Student: The target is an uncharacterized 12.4 kDa protein from the nrdA-td intergenic region of phage T4. Its site is mostly loops, with a helical patch, and the binder is an antibody Fv.

Target: MTNYSSVGRLCRVVNKYKSDFDVNIHRGTFWGNYVGKDAGSREAAIELFKKDFIRRIKSGEITKAHLEPLRGMRLGCTCKPKPCHGDIIAHIVNRLFKDDFQVEDLCN

Starting design: VH: QVQLQQSGPRLVRPSQTLSLTCAISGDSITNFNYSWSWIRQSPSRGLEWLGRTLYIAKFINDYAVSVKSRITVNPDTSRNQFTLQLNSVTPEDTALYYCARLDEKKLAFDIWGQGTLVTVSS VL: QSALTQPASVSGSPGQSITISCTGTSSDVVDDGILSWYQQHPDKAPKVLLYELSKRPSGVSSRFSGSKSGNTASLTISGLQAEDQADYHCSSILEEYIRVFGGGTKLTVL

Predicted complex (target, then binder):
Amino acid sequence: MTNYSSVGRLCRVVNKYKSDFDVNIHRGTFWGNYVGKDAGSREAAIELFKKDFIRRIKSGEITKAHLEPLRGMRLGCTCKPKPCHGDIIAHIVNRLFKDDFQVEDLCN
Amino acid sequence: QVQLQQSGPRLVRPSQTLSLTCAISGDSITNFNYSWSWIRQSPSRGLEWLGRTLYIAKFINDYAVSVKSRITVNPDTSRNQFTLQLNSVTPEDTALYYCARLDEKKLAFDIWGQGTLVTVSS
Amino acid sequence: QSALTQPASVSGSPGQSITISCTGTSSDVVDDGILSWYQQHPDKAPKVLLYELSKRPSGVSSRFSGSKSGNTASLTISGLQAEDQADYHCSSILEEYIRVFGGGTKLTVL
């Protein structure tokens, strides 16, 4: 069930109603956006998620081992083509598994 | 086919610990795509979710607020099973107990055990 | 009381359409991505009928459909049959991982 290939297919977000997907990231899963629930806008919800997600990674609550299964995976959301918290997850996964990037390099 | 088989005692005395086991066949308890729950049913409360275990690099447990102080769900990878332990039971804990698999992609309970009626009485 | 409210009972005659409601305390509780429905015959475990509000698993008849309006999800059973006589439960998520069920609805086929 993996889409990862030798040419480095990236973790990315798809609309789960319009495409096959590998991992559900909706509310109700481990990957849901819970801190952004009552934010006043989509952009605010995503920013709250980003800050909290990075905090959880830096504290060790979320480890690289938790994130490794997401490499190359299609993260299913209901938002695309609009931005969603899955974009943060995909970006961080794609960065963390590059050779010269460290957890300490994450901003905030 | 994936099946969930329950076992455990049907009568428990008040103040004791209720302990039930759910054995999984046809899939692994560490399968990233599924989580494993305990749910009970009584005439007065209907279906009531109690807690779950989920494997993502390690087991992550979450419990319903109403039982959080008394419940433990114990996964066991070597036996491919998970147990419910509910401490300090009262007659209010008398119910039909189910284990169930949640499909994490669909967010629905797609496989259920056969149910175990547990009576808590003197 | 559950965060999901269902009528205690509904009834219908064979061939009719009936609707079972499931009203949440907010629109988040009846969200398209998390609301599911279960059918339970006497002495049997529940069986999933619908997931993600309205999607049918393989093997579930197209006579079962789901919808929502405001904070209320609805299960509609068209062409009612005797074997549809059962209890019906809706389910959703409160907060992060907390699963919740409605109180259940007994459907009687007259």
């Amino acid at each position: 069930m993996t889409n990862y290939s030798s040419v480095g297919r990236l973790c990315r977000v798809v609309n789960k109603y319009k495409s096959d997907f590998d991992v559900n990231i909706h509310r109700g899963t481990f990957w849901g956006n819970y801190v952004g629930k009552d934010a006043g806008s989509r952009e605010a919800a995503i920013e709250l998620f980003k800050k909290d997600f990075i905090r959880r990674i830096k504290s060790g609550e979320i480890t690289k081992a938790h994130l490794e299964p997401l490499r190359g995976m299609r993260l299913g959301c209901t938002c695309k083509p609009k931005p969603c918290h899955g974009d943060i997850i995909a970006h961080i996964v794609n960065r963390l598994f590059k050779d010269d990037f460290q957890v300490e390099d994450l901003c905030n | 086919q994936v099946q969930l088989q329950q076992s455990g005692p049907r009568l428990v005395r008040p103040s004791q610990t209720l302990s039930l086991t759910c054995a999984i066949s046809g899939d692994s308890i560490t399968n990233f795509n599924y989580s494993w729950s305990w749910i009970r049913q009584s005439p007065s409360r209907g279906l009531e979710w109690l807690g779950r275990t989920l494997y993502i690099a390690k087991f992550i447990n979450d419990y319903a607020v109403s039982v959080k102080s008394r419940i433990t769900v114990n996964p066991d990878t070597s036996r491919n099973q998970f147990t419910l332990q509910l401490n300090s039971v009262t007659p209010e804990d008398t119910a039909l107990y189910y284990c169930a698999r949640l499909d994490e992609k669909k967010l629905a309970f797609d496989i259920w055990g056969q149910g175990t009626l547990v009576t808590v009485s003197s | 009381q559950s965060a999901l409210t269902q009528p205690a009972s509904v009834s219908g005659s064979p061939g009719q359409s009936i609707t079972i409601s499931c009203t949440g305390t907010s629109s988040d509780v009846v969200d398209d991505g998390i609301l599911s429905w279960y059918q339970q015959h006497p002495d049997k475990a529940p069986k999933v009928l619908l997931y993600e509000l309205s999607k049918r698993p393989s093997g579930v008849s197209s006579r079962f459909s789901g919808s929502k309006s405001g904070n209320t999800a609805s299960l509609t059973i068209s062409g009612l049959q005797a074997e549809d006589q059962a209890d019906y439960h809706c389910s959703s998520i409160l907060e992060e991982y907390i699963r919740v069920f409605g109180g259940g609805t007994k459907l009687t086929v007259l």

How should I read the results?

Tutor: Every structure and outcome here is a computed prediction, not a measurement. Each round is compared with the incumbent, the best design so far. Numbering is sequential along each chain; binder residues are marked VH or VL, and unmarked ones are the target's.

Student: Round one is VH K105H. That CDR-H3 lysine lies against Phe21 and hydrogen-bonds to its backbone, while its own backbone bonds to Asn24.

Tutor: It ranks worse. Histidine still meets Phe21 and Asn24, but bonds to the backbone of Asp22 instead. Lysine's reach and charge may suit this loop better.

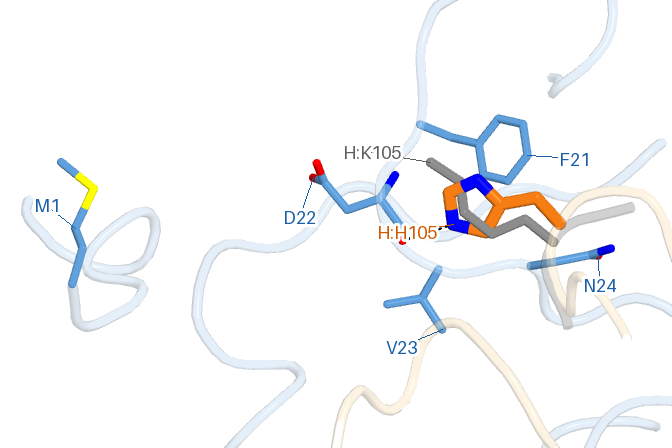
VH K105H near Phe21, Asp22 and Asn24, with the old side chain gray, the new one orange and target residues blue. The close-ups each come from a single predicted structure, whose polar contacts are dashed; only those that persist from model to model count as bonds in the text.

Student: What about VL E95R in CDR-L3, where glutamate only grazes Arg27 and Tyr34?

Tutor: The ranking holds, so the incumbent stays. Arginine is just as peripheral, probably why the charge reversal matters little.

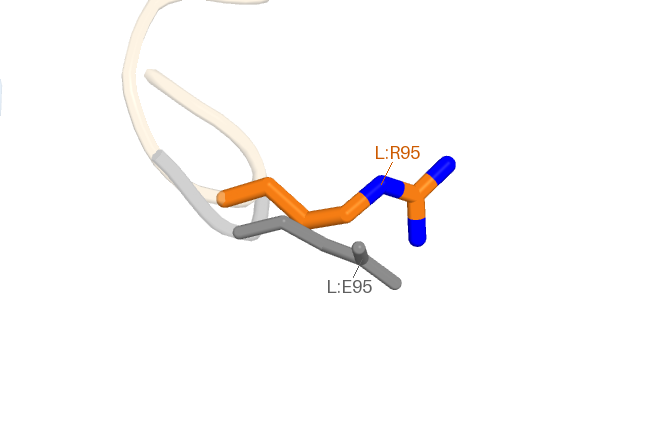
VL E95R, with no target residue close enough to draw.

Student: Next, VL E95K comes with VL I34G, replacing a CDR-L1 isoleucine that rests on Arg27.

Tutor: The pair is predicted to be tolerated, without gain. Neither new residue holds a target contact, suggesting that the isoleucine's packing is dispensable.

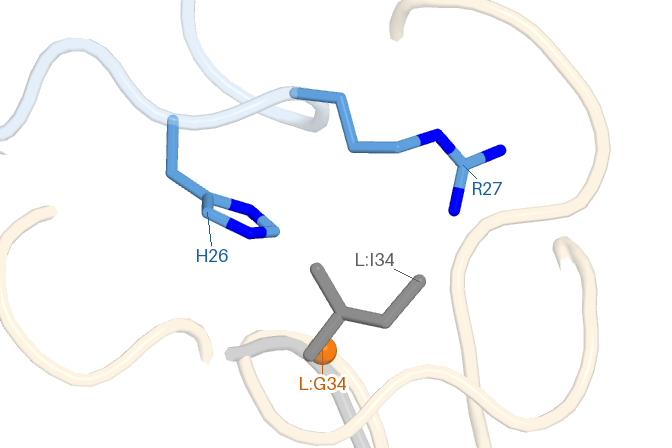
VL I34G beside His26 and Arg27.

Student: And VH L107W? This CDR-H3 leucine sits against Gly28 and Thr29.

Tutor: That is predicted to weaken binding greatly. Tryptophan meets the same residues, but VH Phe32 loses Val23 and Pro69, and VL Asp31 loses its hydrogen bond to His26. The large ring probably displaces the target.

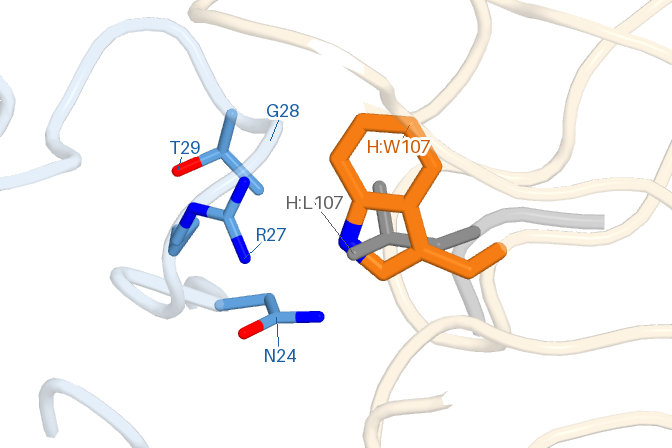
VH L107W beside Gly28 and Thr29.

Student: Round five combines VL V30L, I34H and E95K. Of the old residues, only the isoleucine has a steady partner, Arg27.

Tutor: It ranks level, and the start remains the incumbent. Histidine hydrogen-bonds to Arg27, perhaps an even trade for packing, while the other two have no lasting contact.

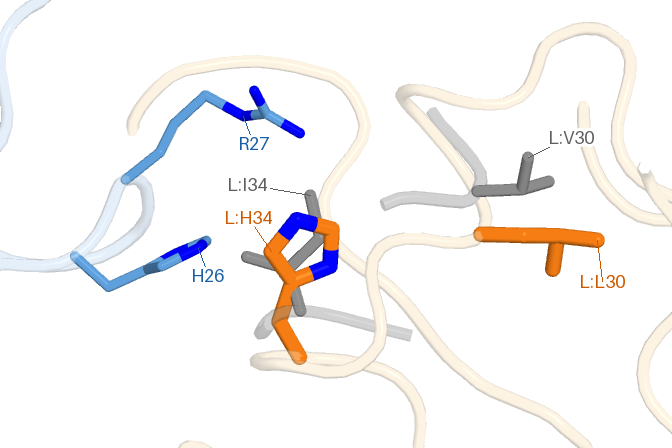
VL I34H and V30L with His26 and Arg27.

Student: What of VL I93V and E96K? In CDR-L3, the isoleucine touches Gly28 and the glutamate Tyr34.

Tutor: Together they are expected to enhance affinity, and both carry forward. Each keeps its partner, and the backbone of VH Glu104 gains a hydrogen bond to Asn24. The smaller valine may seat the loop better, though this round cannot separate the mutations.

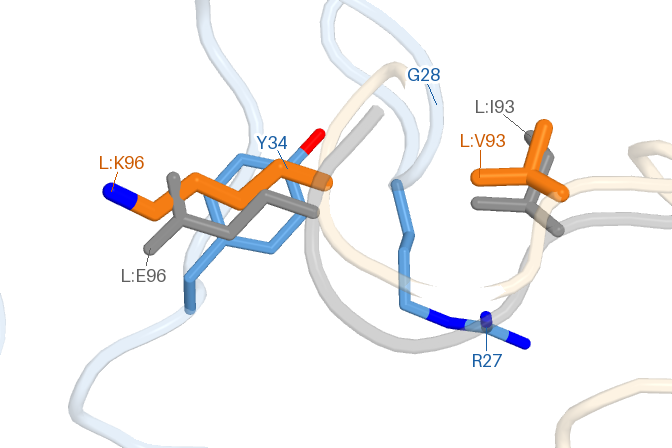
VL I93V and E96K near Arg27, Gly28 and Tyr34.

Student: Then VH F32R, replacing a CDR-H1 ring that leans on Val23 and Pro69?

Tutor: This ranks better and becomes the incumbent. Arginine retains only Pro69, so the contacts don't explain the gain. A long polar side chain might suit a partly exposed position.

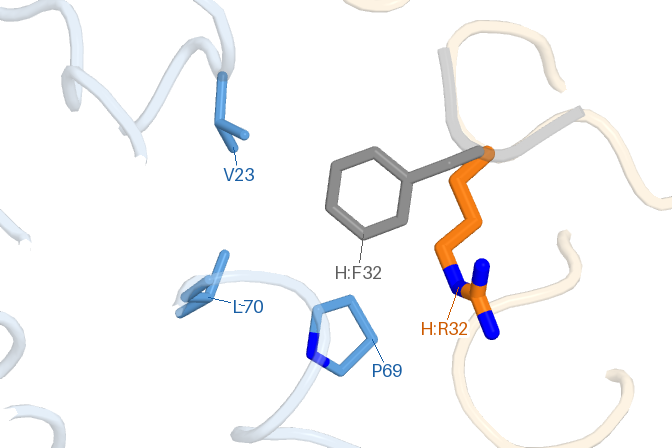
VH F32R near Val23, Pro69 and Leu70.

Student: VL D28K changes a CDR-L1 aspartate whose backbone hydrogen-bonds to Arg27. What happens?

Tutor: Predicted affinity is about unchanged, so it isn't kept. Lysine preserves that bond, adds one to the Lys37 backbone and forms a salt bridge with Asp38. Such pairings may barely repay the cost of shedding water.

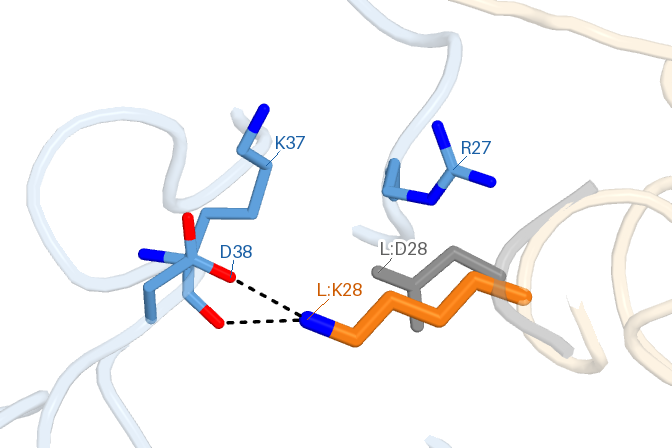
VL D28K with Arg27, Lys37 and Asp38.

Student: Round nine has VH R32L, VL E52L and VL V93W. The arginine touches Pro69, the CDR-L2 glutamate forms a salt bridge with Lys16, and the valine meets Arg27 and Gly28.

Tutor: The set is predicted to be severely damaging. Both leucines hardly reach the target, the Lys16 bridge disappears, and tryptophan spreads over Arg27, Gly28 and Tyr34. Crowding or lost contacts could be responsible.

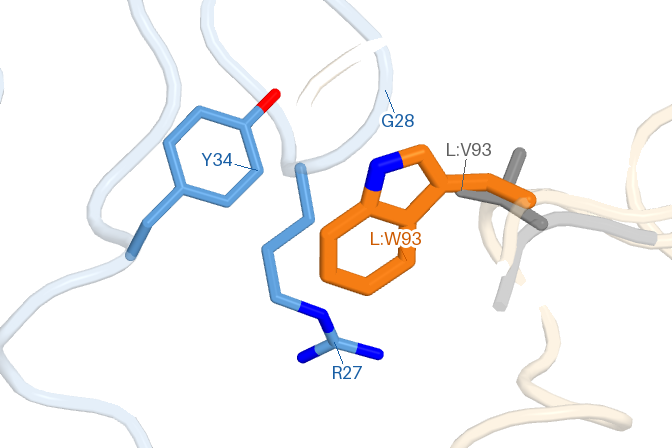
VL V93W against Arg27, Gly28 and Tyr34.

Student: How about VH I60K in CDR-H2, with VL I34T and K55R? The old residues contact Phe30, Arg27 and Tyr17, respectively.

Tutor: They rank slightly better, and all three carry forward. Lysine keeps Phe30, threonine keeps Arg27, and arginine only skims Lys16 and Tyr17. CDR-L3 gains backbone hydrogen bonds with Arg27 and Gly28, a possible source of the small shared benefit.

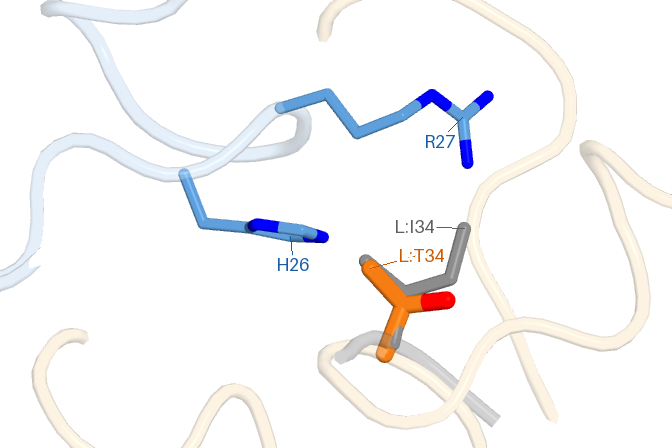
VL I34T beside His26 and Arg27.

Student: Now VL G33Y and V93L. The glycine brushes Lys16, Tyr17 and His26; the valine lies against Arg27 and Gly28.

Tutor: The ranking hardly moves, and the incumbent stays. Tyrosine contacts Tyr17, His26 and Thr78, and leucine keeps the valine's packing. Hydrogen bonds to Arg27 and His26 are lost, possibly cancelling any benefit.

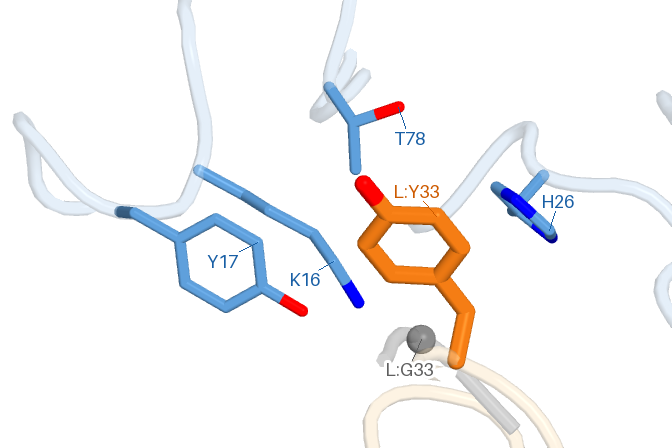
VL G33Y among Lys16, Tyr17, His26 and Thr78.

Student: And VH K105Y with VL D28W? The lysine engages Phe21, Asp22 and Asn24; the aspartate bonds to Arg27 and now pairs with Lys37.

Tutor: They are expected to reduce affinity. Tyrosine keeps the packing but loses the hydrogen bond to Phe21, and tryptophan gives up both polar contacts. Either could matter, though histidine at VH 105 lost that same bond.

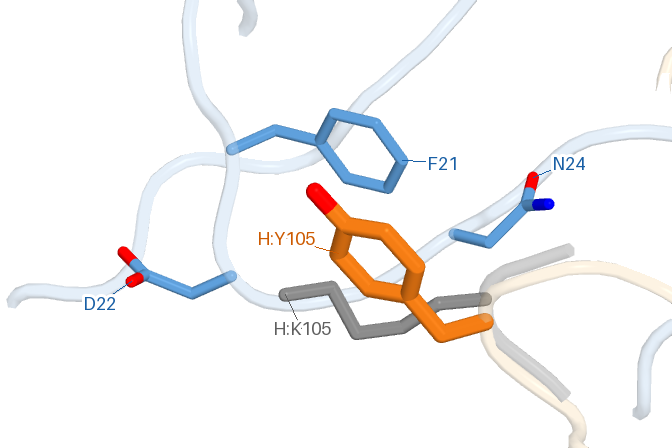
VH K105Y near Phe21, Asp22 and Asn24.

Student: VL K96E restores the starting residue. The lysine rests on Tyr34 and shares a backbone hydrogen bond with Gly28.

Tutor: It is predicted to be tolerated, though lysine stays. Glutamate makes both contacts, so charge seems unimportant here. That points toward VL I93V as the useful half of round six, although the background has changed.

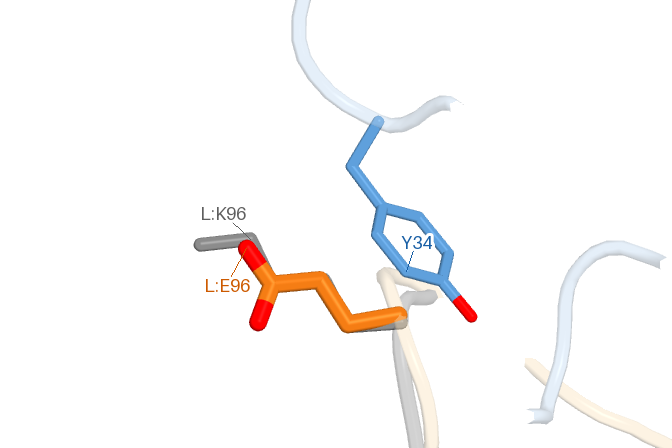
VL K96E beside Tyr34.

Student: Round fourteen is VH I56Y, VH K60I and VL G33D. The CDR-H2 isoleucine touches Phe30 and His66, the lysine touches Phe30, and the glycine skirts Lys16, Tyr17 and His26.

Tutor: It ranks worse, despite new bonds. Tyrosine hydrogen-bonds to Trp31, isoleucine keeps Phe30, and aspartate bonds to Lys16, Tyr17 and His26. However, VL Asp31 loses its His26 bond, and VL Thr34 and VL Leu94 lose Arg27, so the additions may disturb the existing fit.

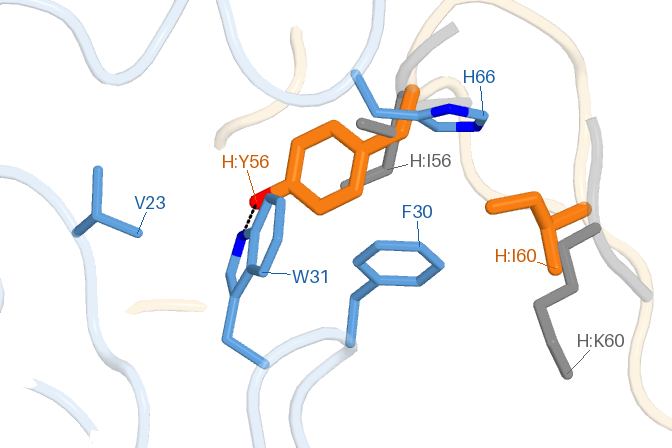
VH I56Y and K60I near Phe30, Trp31 and His66.

Student: What does VL K96G do, removing the side chain that lies on Tyr34?

Tutor: Little change in affinity is predicted, and the incumbent stands. Glycine scarcely reaches Gly28 or Tyr34, suggesting this side chain contributes little.

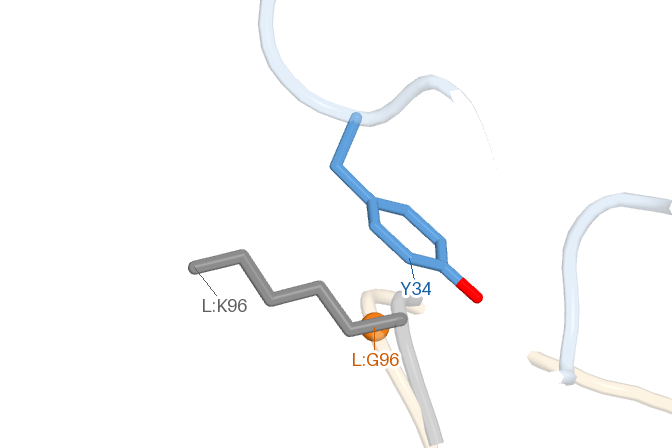
VL K96G beside Tyr34.

Student: Consider VH R32L with VL V29E and V93I. The arginine meets Pro69, VL Val29 has no regular partner, and VL Val93 meets Arg27 and Gly28.

Tutor: This is predicted to weaken binding slightly. Leucine keeps Pro69, glutamate finds no partner, and isoleucine loses the packing against Arg27 while keeping its backbone bond. That fits a preference for arginine and valine without isolating either.

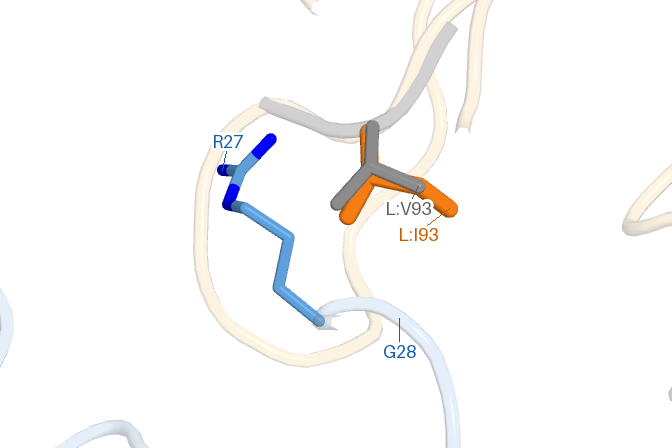
VL V93I beside Arg27 and Gly28.

Student: And VL D28Y, D31N and K96V? The first aspartate engages Arg27 and Lys37, the second His26, and the lysine Gly28 and Tyr34.

Tutor: The combination ranks worse. Tyrosine lies against Arg27 and Lys37 without the salt bridge, asparagine keeps His26, and valine keeps Tyr34. Removing two acids near basic target residues may be the cost, although VL D28K alone was tolerated.

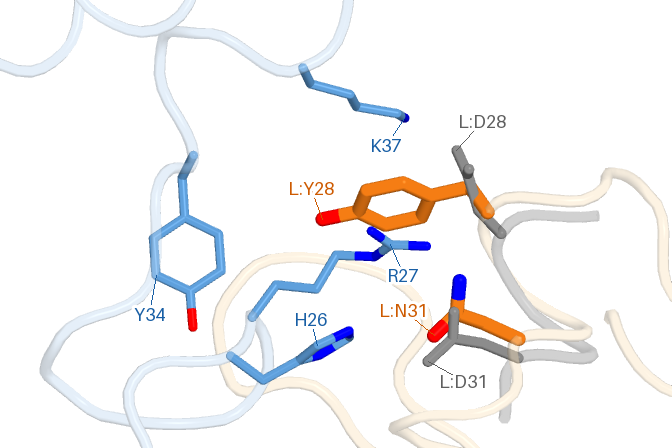
VL D28Y and D31N near His26, Arg27, Tyr34 and Lys37.

Student: Which design comes out best overall?

Tutor: The incumbent from round ten, which ranks far better than the start and has a confidently predicted interface. It carries VH F32R and I60K, plus VL I34T, K55R, I93V and E96K.

Final design: VH: QVQLQQSGPRLVRPSQTLSLTCAISGDSITNRNYSWSWIRQSPSRGLEWLGRTLYIAKFKNDYAVSVKSRITVNPDTSRNQFTLQLNSVTPEDTALYYCARLDEKKLAFDIWGQGTLVTVSS VL: QSALTQPASVSGSPGQSITISCTGTSSDVVDDGTLSWYQQHPDKAPKVLLYELSRRPSGVSSRFSGSKSGNTASLTISGLQAEDQADYHCSSVLEKYIRVFGGGTKLTVL

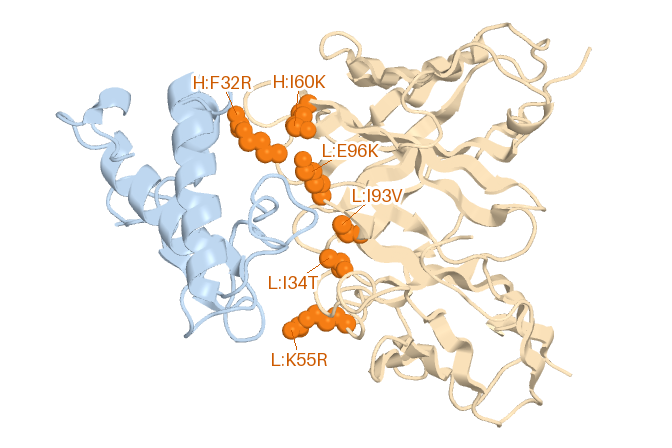
The final complex, with the target pale blue, the binder pale orange and side chains that differ from the start as orange spheres.

Student: So what does this target want from a binder?

Tutor: The predictions favor a close fit along its loop from Phe21 to Phe30, with many hydrogen bonds involving backbone. They favor lysine at VH 105 to reach the Phe21 backbone, and modest aliphatic residues beside Gly28: leucine at VH 107 and valine at VL 93. Arginine is preferred to phenylalanine at VH 32, beside Pro69.

The best model also keeps VH Ile56 against Phe30 and His66, VL Tyr97 against Thr29 and Phe30, VL Asp31 bonded to His26 and VL Glu52 paired with Lys16, though none is tested alone. VL 34, 95 and 96 appear permissive.

The predictions argue against tryptophan at VH 107 and possibly VL 93, rings at VH 105 and, tentatively, removing both VL Asp28 and VL Asp31. Added peripheral contacts seem to count for less than preserving the fit on that central loop.